# Editing an antibody against a bacterial BolA protein

The target is a bacterial BolA family transcriptional regulator.

Target sequence: MTTAERIETILKERLHPAHLELRDESDRHKGHPGAASGGGHFNIFIVSAAFEGRSVLEQHRMVNEALRDLFGPDIHALALKTVPLSQWSSHSDAGPR

Starting antibody Fv, numbered sequentially along each chain: VH: QVQLQESGPELVKPGASVKISCKASGYTFTNYGMSWVKQSNGKSLEWIGIIIPRYGYINYNQKFKGKATLTVDQASSTAYMQLNSLTSEDSAVYYCVRNLGFMFGMDYWGQGTTLTVSS VL: DIVLTQSPSSIYASLGERVTLTCKASQDIINELNWFQQKPGKSPKTLIYRYNNLEDGVPSRFSGGGSGQDYSLTISSLEFEDIGIYYCLQDHDTVYTFGGGTRLEIK

Predicted structure:
């Protein structure tokens, strides 16, 4: 199971995302000290109802806590975009009825 | 390699609308987001908003909601920004900028489109 | 919105000097800060992403640092080509905001 697949599985189980996009950006970071550790660099774009009423900082903490056991050998660095479900729906205002 | 080619300078009258284009090349258009940035007086930078072509997701800076409309044409790998109800305060240089991982950072900037709103 | 305050607004420095620019965020942005350079008459160019990572092709005399609310860009030895305006940007929130810029000039 790849690190990306493990991340996706954990986030689906813990945060029940309406949308989840994961990118392995490790190649962009080749030559940095973190790349030598073998851990990957990941960008996560995640939409969840679990984020409602929480600050962006709290939303990021929820993701980091869910993935904490992967940091080190599997994840070196993580960049996050977290969106409460209500904000995703309102930005898609032209959807079919 | 990666290039963002914006449409040329615009001189328009107050109250008009303008549509600025940004032709992307050298990468897979639907794998990245596209932001738009306003530069006033040669210094002040303001983020206008982002569009993610793959999902049709758009997020505006509240200041520009109603002023700017972001669209894309995936077939031509082109992003558009329409500015409405122009006033002299809309005179600026406008940049399109590619976003990594859809909404992360900014790595390649267009050359800028100078908009002049004049009576 | 997250406010970024850049200081100083202008720097006058001699060739070869060490120069430090600062960017203070109105809240903790967890290292999600970027730096851009705009040379006279040019589009902005990305220098640093995620507070301390240099983009490809950026000279090693540039470095980024900080944490929490307080971030910095350092030029270890100023060169003439470094003249321009430097901006910080936060991409921590889904609404991005820029700092006001720091103008860097020789002498």
């Amino acid at each position: 199971m790849t690190t990306a697949e493990r991340i996706e599985t954990i986030l689906k189980e813990r945060l029940h995302p309406a949308h989840l996009e994961l990118r392995d950006e490790s190649d962009r970071h080749k030559g940095h000290p973190g790349a030598a550790s073998g851990g990957g660099h990941f960008n996560i774009f995640i939409v969840s109802a679990a984020f409602e009423g929480r600050s962006v900082l709290e939303q990021h903490r929820m993701v980091n806590e869910a993935l904490r056991d992967l940091f080190g050998p599997d994840i070196h660095a993580l960049a996050l975009k977290t969106v409460p479900l209500s904000q995703w729906s309102s930005h898609s205002d032209a959807g079919p009825r | 390699q990666v290039q963002l080619q914006e449409s040329g300078p615009e001189l328009v009258k107050p109250g008009a609308s303008v549509k600025i284009s940004c032709k992307a090349s050298g990468y897979t258009f639907t794998n990245y987001g596209m932001s738009w940035v306003k530069q006033s007086n040669g210094k002040s930078l303001e983020w206008i908003g982002i569009i993610i072509p793959r999902y049709g997701y758009i997020n505006y800076n509240q200041k520009f909601k109603g002023k700017a409309t972001l669209t894309v044409d995936q077939a031509s790998s082109t992003a558009y920004m329409q500015l409405n109800s122009l006033t002299s305060e809309d005179s600026a240089v406008y940049y399109c900028v590619r976003n990594l991982g859809f909404m992360f950072g900014m790595d390649y900037w267009g050359q800028g489109t100078t908009l002049t709103v004049s009576s | 919105d997250i406010v970024l305050t850049q200081s100083p607004s202008s720097i006058y420095a001699s060739l070869g000097e060490r120069v430090t620019l600062t960017c203070k965020a109105s809240q903790d942005i967890i290292n999600e800060l970027n730096w851009f350079q705009q040379k006279p008459g040019k589009s902005p160019k990305t220098l640093i992403y995620r507070y301390n990572n240099l983009e490809d092709g950026v000279p090693s005399r540039f470095s980024g640092g900080g944490s929490g609310q307080d971030y910095s860009l350092t030029i270890s030895s100023l060169e003439f080509e470094d003249i321009g305006i430097y901006y910080c940007l936060q991409d921590h929130d889904t609404v991005y905001t820029f700092g006001g810029g720091t103008r860097l000039e020789i002498k």

All structures and changes in binding described here are computed predictions, with no measurement behind them.

## 1. Light R50L and light E55D

The starting design is the first template. Its light Arg50 hydrogen-bonds to target His29 and rests against target Ala79, while light Glu55 forms a salt bridge with target Arg28.

Editing both is predicted to be strongly deleterious, and the mutant has no reliable bound structure. Leucine's side chain cannot hydrogen-bond and aspartate may be too short for the bridge, so either edit could be responsible.

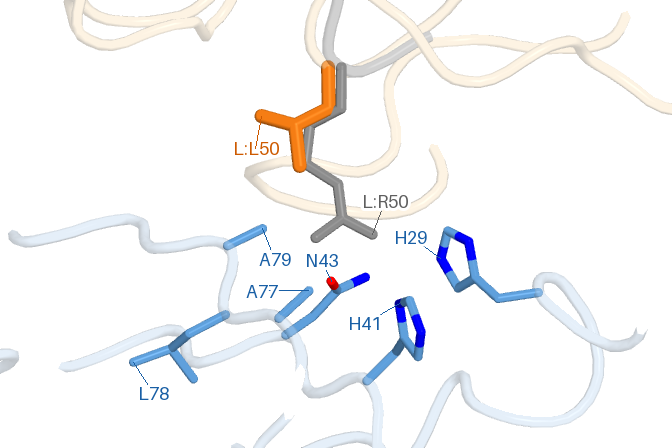
Light R50L overlaid on the template's pose near target His29 and Ala79, with the old side chain gray, the new one orange and target residues blue. In every panel, a dashed line is a polar contact in that particular model; only those that persist from model to model count as bonds in the text.

## 2. Light D28V

Light Asp28, in CDR-L1, makes no lasting contact with the target. Valine here is predicted to be deleterious. The mutant cannot be placed with confidence, and the contacts do not explain the loss.

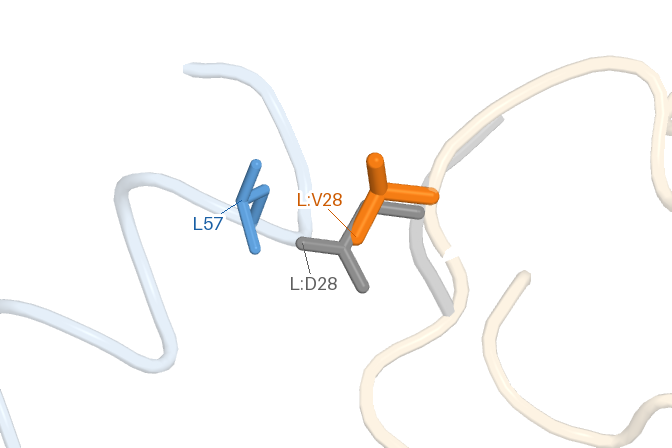
Light D28V overlaid on the template's pose, with target Leu57.

## 3. Heavy I58N and heavy G101E

Heavy Ile58 in CDR-H2 grazes target His91, and heavy Gly101 in CDR-H3 just reaches target Arg23 and Asn43. Together the edits are predicted to be neutral, so neither is kept.

Heavy Asn58 gains packing and a backbone hydrogen bond with target His91, but heavy Glu101 lies against target Glu25. Repulsion between the two acids may cancel the gain.

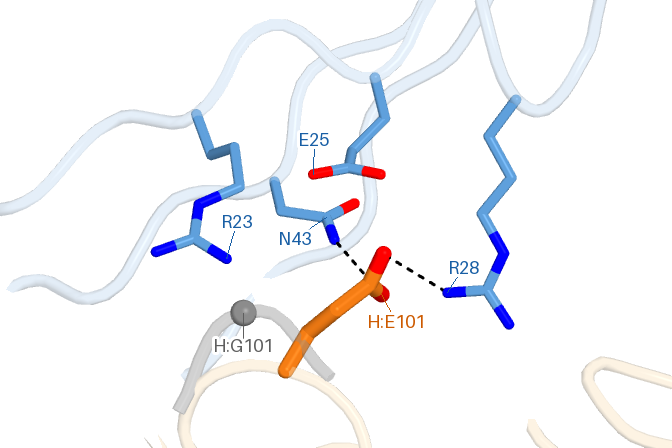
Heavy G101E with target Arg23, Glu25, Arg28 and Asn43.

## 4. Light V95P

Light Val95 sits in CDR-L3 without steadily touching the target. The edit is predicted to be deleterious, and no dependable pose emerges. Proline restricts the backbone and may distort the loop, though no contact shows this.

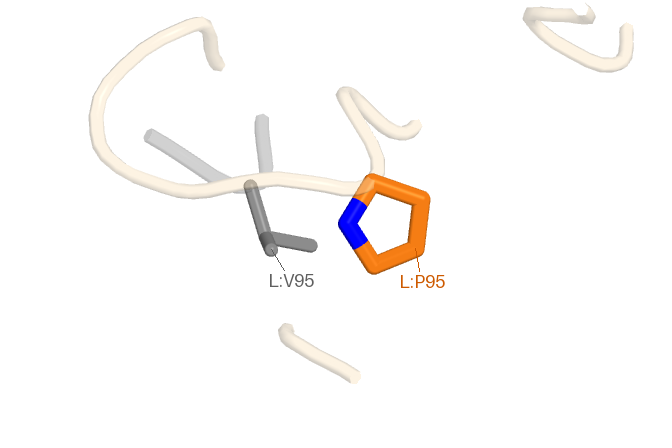
Light V95P, with no target residue near enough to draw.

## 5. Heavy F102V

In CDR-H3, heavy Phe102 lies against target Glu21 and Arg23. The smaller valine is predicted to be neutral, leaving the template unchanged.

The pose shifts, and valine touches target Glu21 and Phe45, with a backbone hydrogen bond to the former. Heavy Lys65 gains a salt bridge to target Asp93, while several CDR-H2 contacts disappear. These changes plausibly balance.

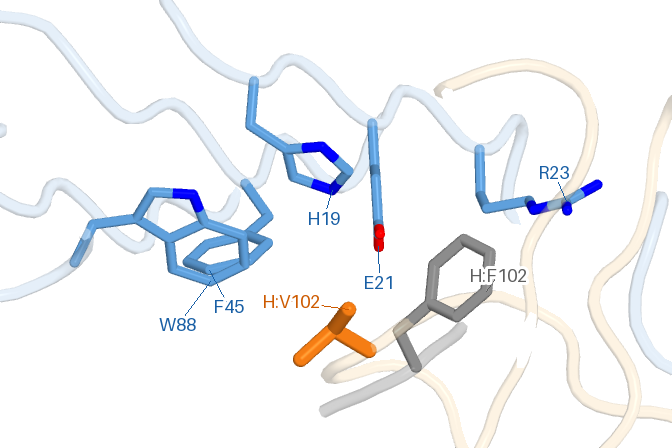
Heavy F102V with target Glu21, Arg23 and Phe45.

## 6. Light H92L

Light His92 in CDR-L3 contacts Val56 and His60 on a target helix. Leucine is predicted to be strongly beneficial, and this mutant becomes the template.

The new side chain meets target Val56 and Leu57, a greasy patch that probably suits an aliphatic group better than a polar ring. Among other changes, heavy Arg54 gains a salt bridge to target Glu21 and heavy Phe102 reaches target Phe45, which may also help.

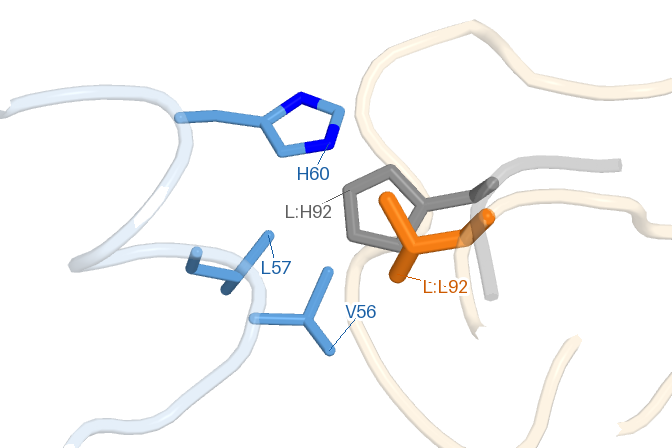
Light H92L with target Val56, Leu57 and His60.

## 7. Light D93W

The neighboring light Asp93 touches target Val56 and makes a backbone hydrogen bond to target Lys81. Tryptophan is predicted to be deleterious.

It retains both contacts, reaches target Pro84 and Gln87, and hydrogen-bonds to the backbone of target Thr82, while light Leu92 loses target Leu57. The contacts do not readily explain the outcome: touching more of the target need not improve a design.

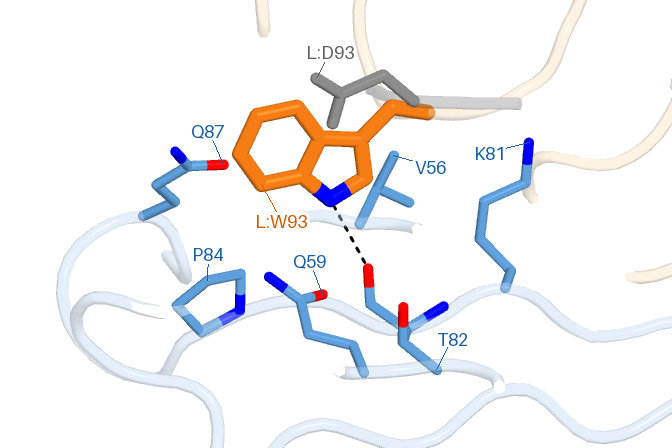
Light D93W with target Val56, Lys81, Thr82, Pro84 and Gln87.

## 8. Light L92Y

Light Leu92 rests on target Val56 and Leu57. Exchanging it for tyrosine is predicted to be strongly deleterious.

Tyrosine contacts target Val56 and His60, as histidine did. Light Ile30 loses target Leu57 and His60, and light Tyr49 loses its hydrogen bond to target His29. The bulky polar ring may prevent the light chain from settling against the helix.

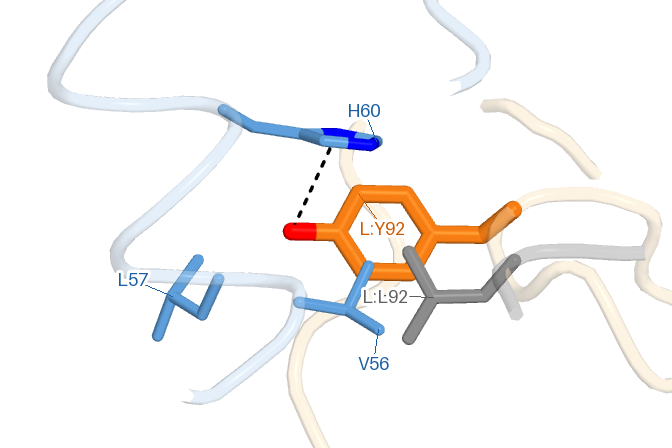
Light L92Y with target Val56, Leu57 and His60.

## 9. Heavy Y57R

Heavy Tyr57 in CDR-H2 leans on target Trp88. The arginine edit is predicted to be strongly deleterious.

Arginine touches target Trp88 and His91 and hydrogen-bonds to the latter's backbone, but heavy Tyr55 loses its own contact with the tryptophan. An intact aromatic cluster may be worth more than the added bond.

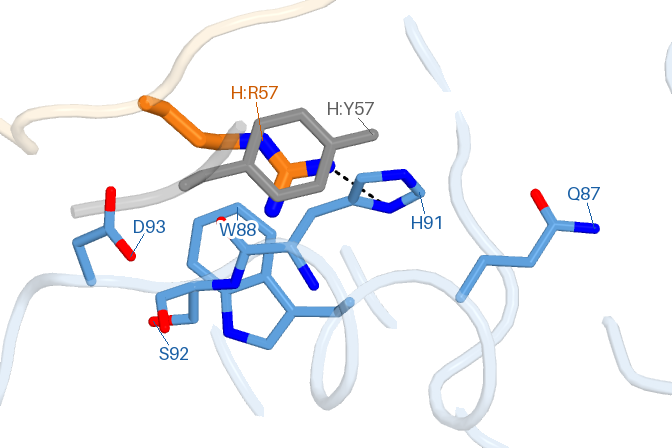
Heavy Y57R with target Trp88 and His91.

## 10. Heavy N31D

Heavy Asn31 in CDR-H1 makes a backbone hydrogen bond to target Arg23. Aspartate is predicted to be neutral and is not adopted.

The bond persists, probably because it depends little on the side chain, and the new charge forms no salt bridge with the arginine.

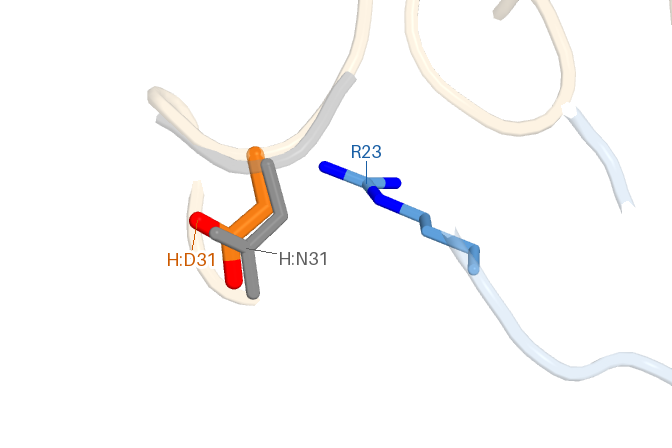
Heavy N31D with target Arg23.

## 11. Heavy L100F and heavy M103F

In CDR-H3, heavy Leu100 touches target Arg28. Heavy Met103 contacts target Phe45 and Lys81, with a backbone hydrogen bond to the lysine. The pair of edits is predicted to be neutral, and the template stands.

Heavy Phe100 spreads over target Arg23, Glu25 and Arg28, while heavy Phe103 keeps methionine's packing partners without the hydrogen bond. Light Arg50 gains a salt bridge to target Glu25, but heavy Phe104 and light Leu92 lose some packing, suggesting an even trade.

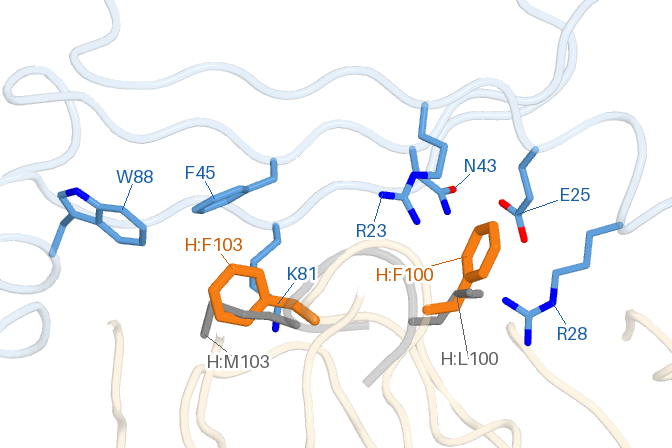
Heavy L100F and heavy M103F with target Arg23, Glu25, Arg28, Phe45 and Lys81.

## 12. Light D93S

Light Asp93 again offers contact with target Val56 and a backbone hydrogen bond to target Lys81. Serine is predicted to be neutral and is not carried forward. It keeps only the hydrogen bond, so the packing seems dispensable.

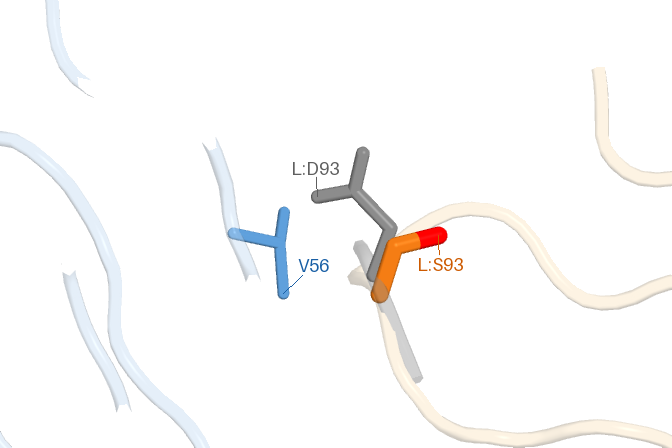
Light D93S with target Val56.

## 13. Heavy Y57N and light I30W

Heavy Tyr57 contacts target Trp88, and light Ile30 in CDR-L1 sits against target Leu57 and His60. This combination is predicted to be strongly deleterious, with no trustworthy pose. Asparagine may weaken the aromatic cluster and tryptophan may crowd the helix, but their effects cannot be separated.

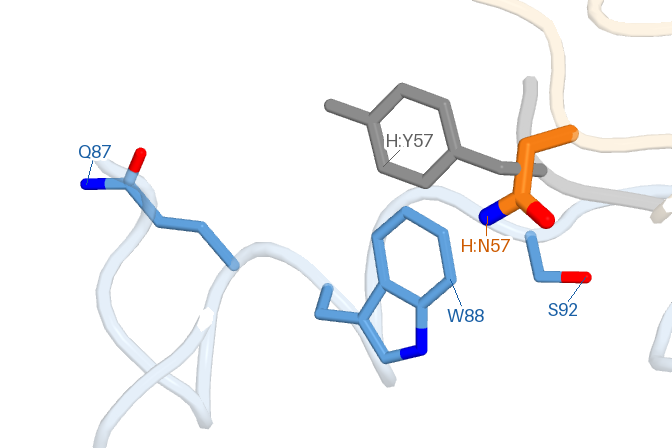
Heavy Y57N with target Gln87, Trp88 and Ser92.

## 14. Heavy M103F and light T94L

Heavy Met103 lies on target Phe45 and Lys81, with a backbone hydrogen bond to the latter. Light Thr94 in CDR-L3 hydrogen-bonds to target Gln87. The two edits are predicted to be beneficial, and both enter the template.

Both hydrogen bonds go. Heavy Phe103 keeps the packing, and light Leu94 settles on target Lys81 and Val83. Heavy Tyr55 also gains hydrogen bonds to target His19 and Asp93. Nonpolar cover for the valine and the lysine's hydrocarbon stem may explain the gain, although neither edit is tested alone.

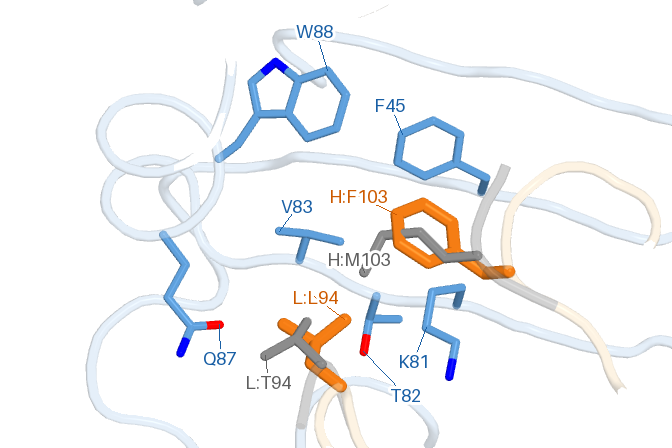
Heavy M103F and light T94L with target Phe45, Lys81, Val83 and Gln87.

## 15. Heavy Y57F and light L92H

Heavy Tyr57 now touches target Trp88, His91 and Ser92. Light Leu92 contacts target Val56 and His60 and makes a backbone hydrogen bond to target Lys81. Changing both is predicted to be deleterious.

In a shifted pose, heavy Phe57 meets target His19, Phe45 and Trp88, while light His92 leaves the helix and adds a hydrogen bond to target Lys81. Heavy Arg54 and Tyr55 lose their bonds to target Glu21. Mutant 6 suggests that restoring histidine is costly, but heavy Y57F may contribute.

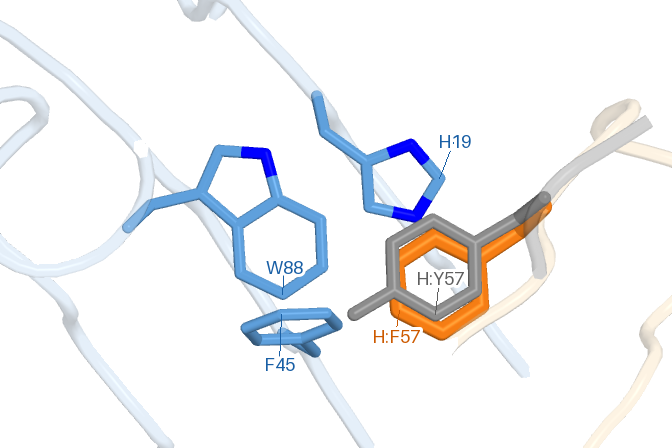
Heavy Y57F with target His19, Phe45 and Trp88, the template overlaid on the mutant's pose.

## 16. Heavy N59S

Heavy Asn59 in CDR-H2 both packs against and hydrogen-bonds to target His91. Shortening it to serine is predicted to be deleterious.

Serine only brushes target Asp93, and heavy Tyr55 and Tyr57 lose contacts with target Asp93 and Ser92, respectively. Asparagine's reach probably helps hold this stretch of the target against the loop.

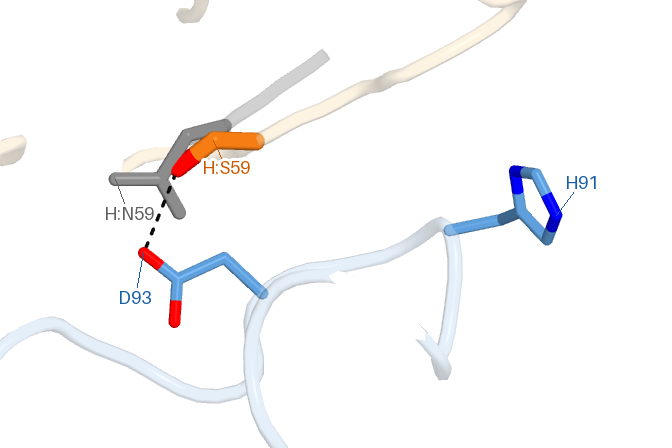
Heavy N59S with target His91 and Asp93.

## What the target wants from a binder

The best design is mutant 14, which carries light H92L, light T94L and heavy M103F. It is predicted to bind far better than the starting design, with moderate confidence in its modelled interface.

Final sequence: VH: QVQLQESGPELVKPGASVKISCKASGYTFTNYGMSWVKQSNGKSLEWIGIIIPRYGYINYNQKFKGKATLTVDQASSTAYMQLNSLTSEDSAVYYCVRNLGFFFGMDYWGQGTTLTVSS VL: DIVLTQSPSSIYASLGERVTLTCKASQDIINELNWFQQKPGKSPKTLIYRYNNLEDGVPSRFSGGGSGQDYSLTISSLEFEDIGIYYCLQDLDLVYTFGGGTRLEIK

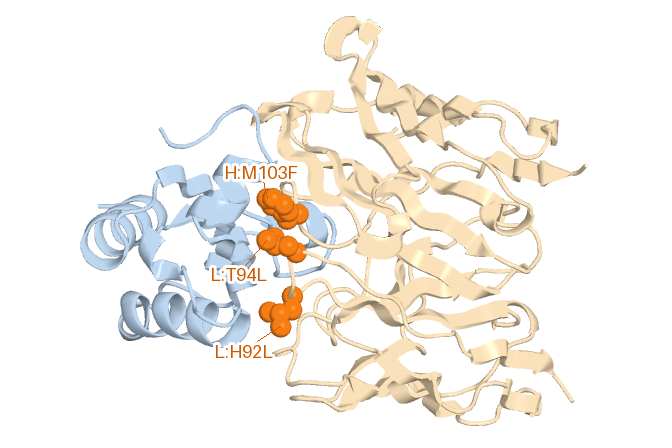
The final complex, with the target pale blue, the binder pale orange and side chains that differ from the start as orange spheres.

The predictions most clearly favor leucine at light 92, beside light Ile30 on the target helix bearing Val56, Leu57 and His60. Over the target strands around Phe45, Lys81 and Val83, they favor nonpolar side chains: light Leu94 and heavy Phe103 as a pair, alongside the untested heavy Phe104. Near target Trp88 and His91, they favor keeping heavy Tyr57 and Asn59, next to heavy Tyr55.

Polar contacts complete the modelled interface, including salt bridges from heavy Arg54 to target Glu21 and from light Glu55 to target Arg28. Heavy N31D, heavy F102V and light D93S are tolerated without gain.

The predictions disfavor polar rings at light 92, tryptophan at light 93, arginine at heavy 57, serine at heavy 59, and light R50L combined with E55D. They also disfavor light D28V and V95P, so even positions without steady target contact deserve care.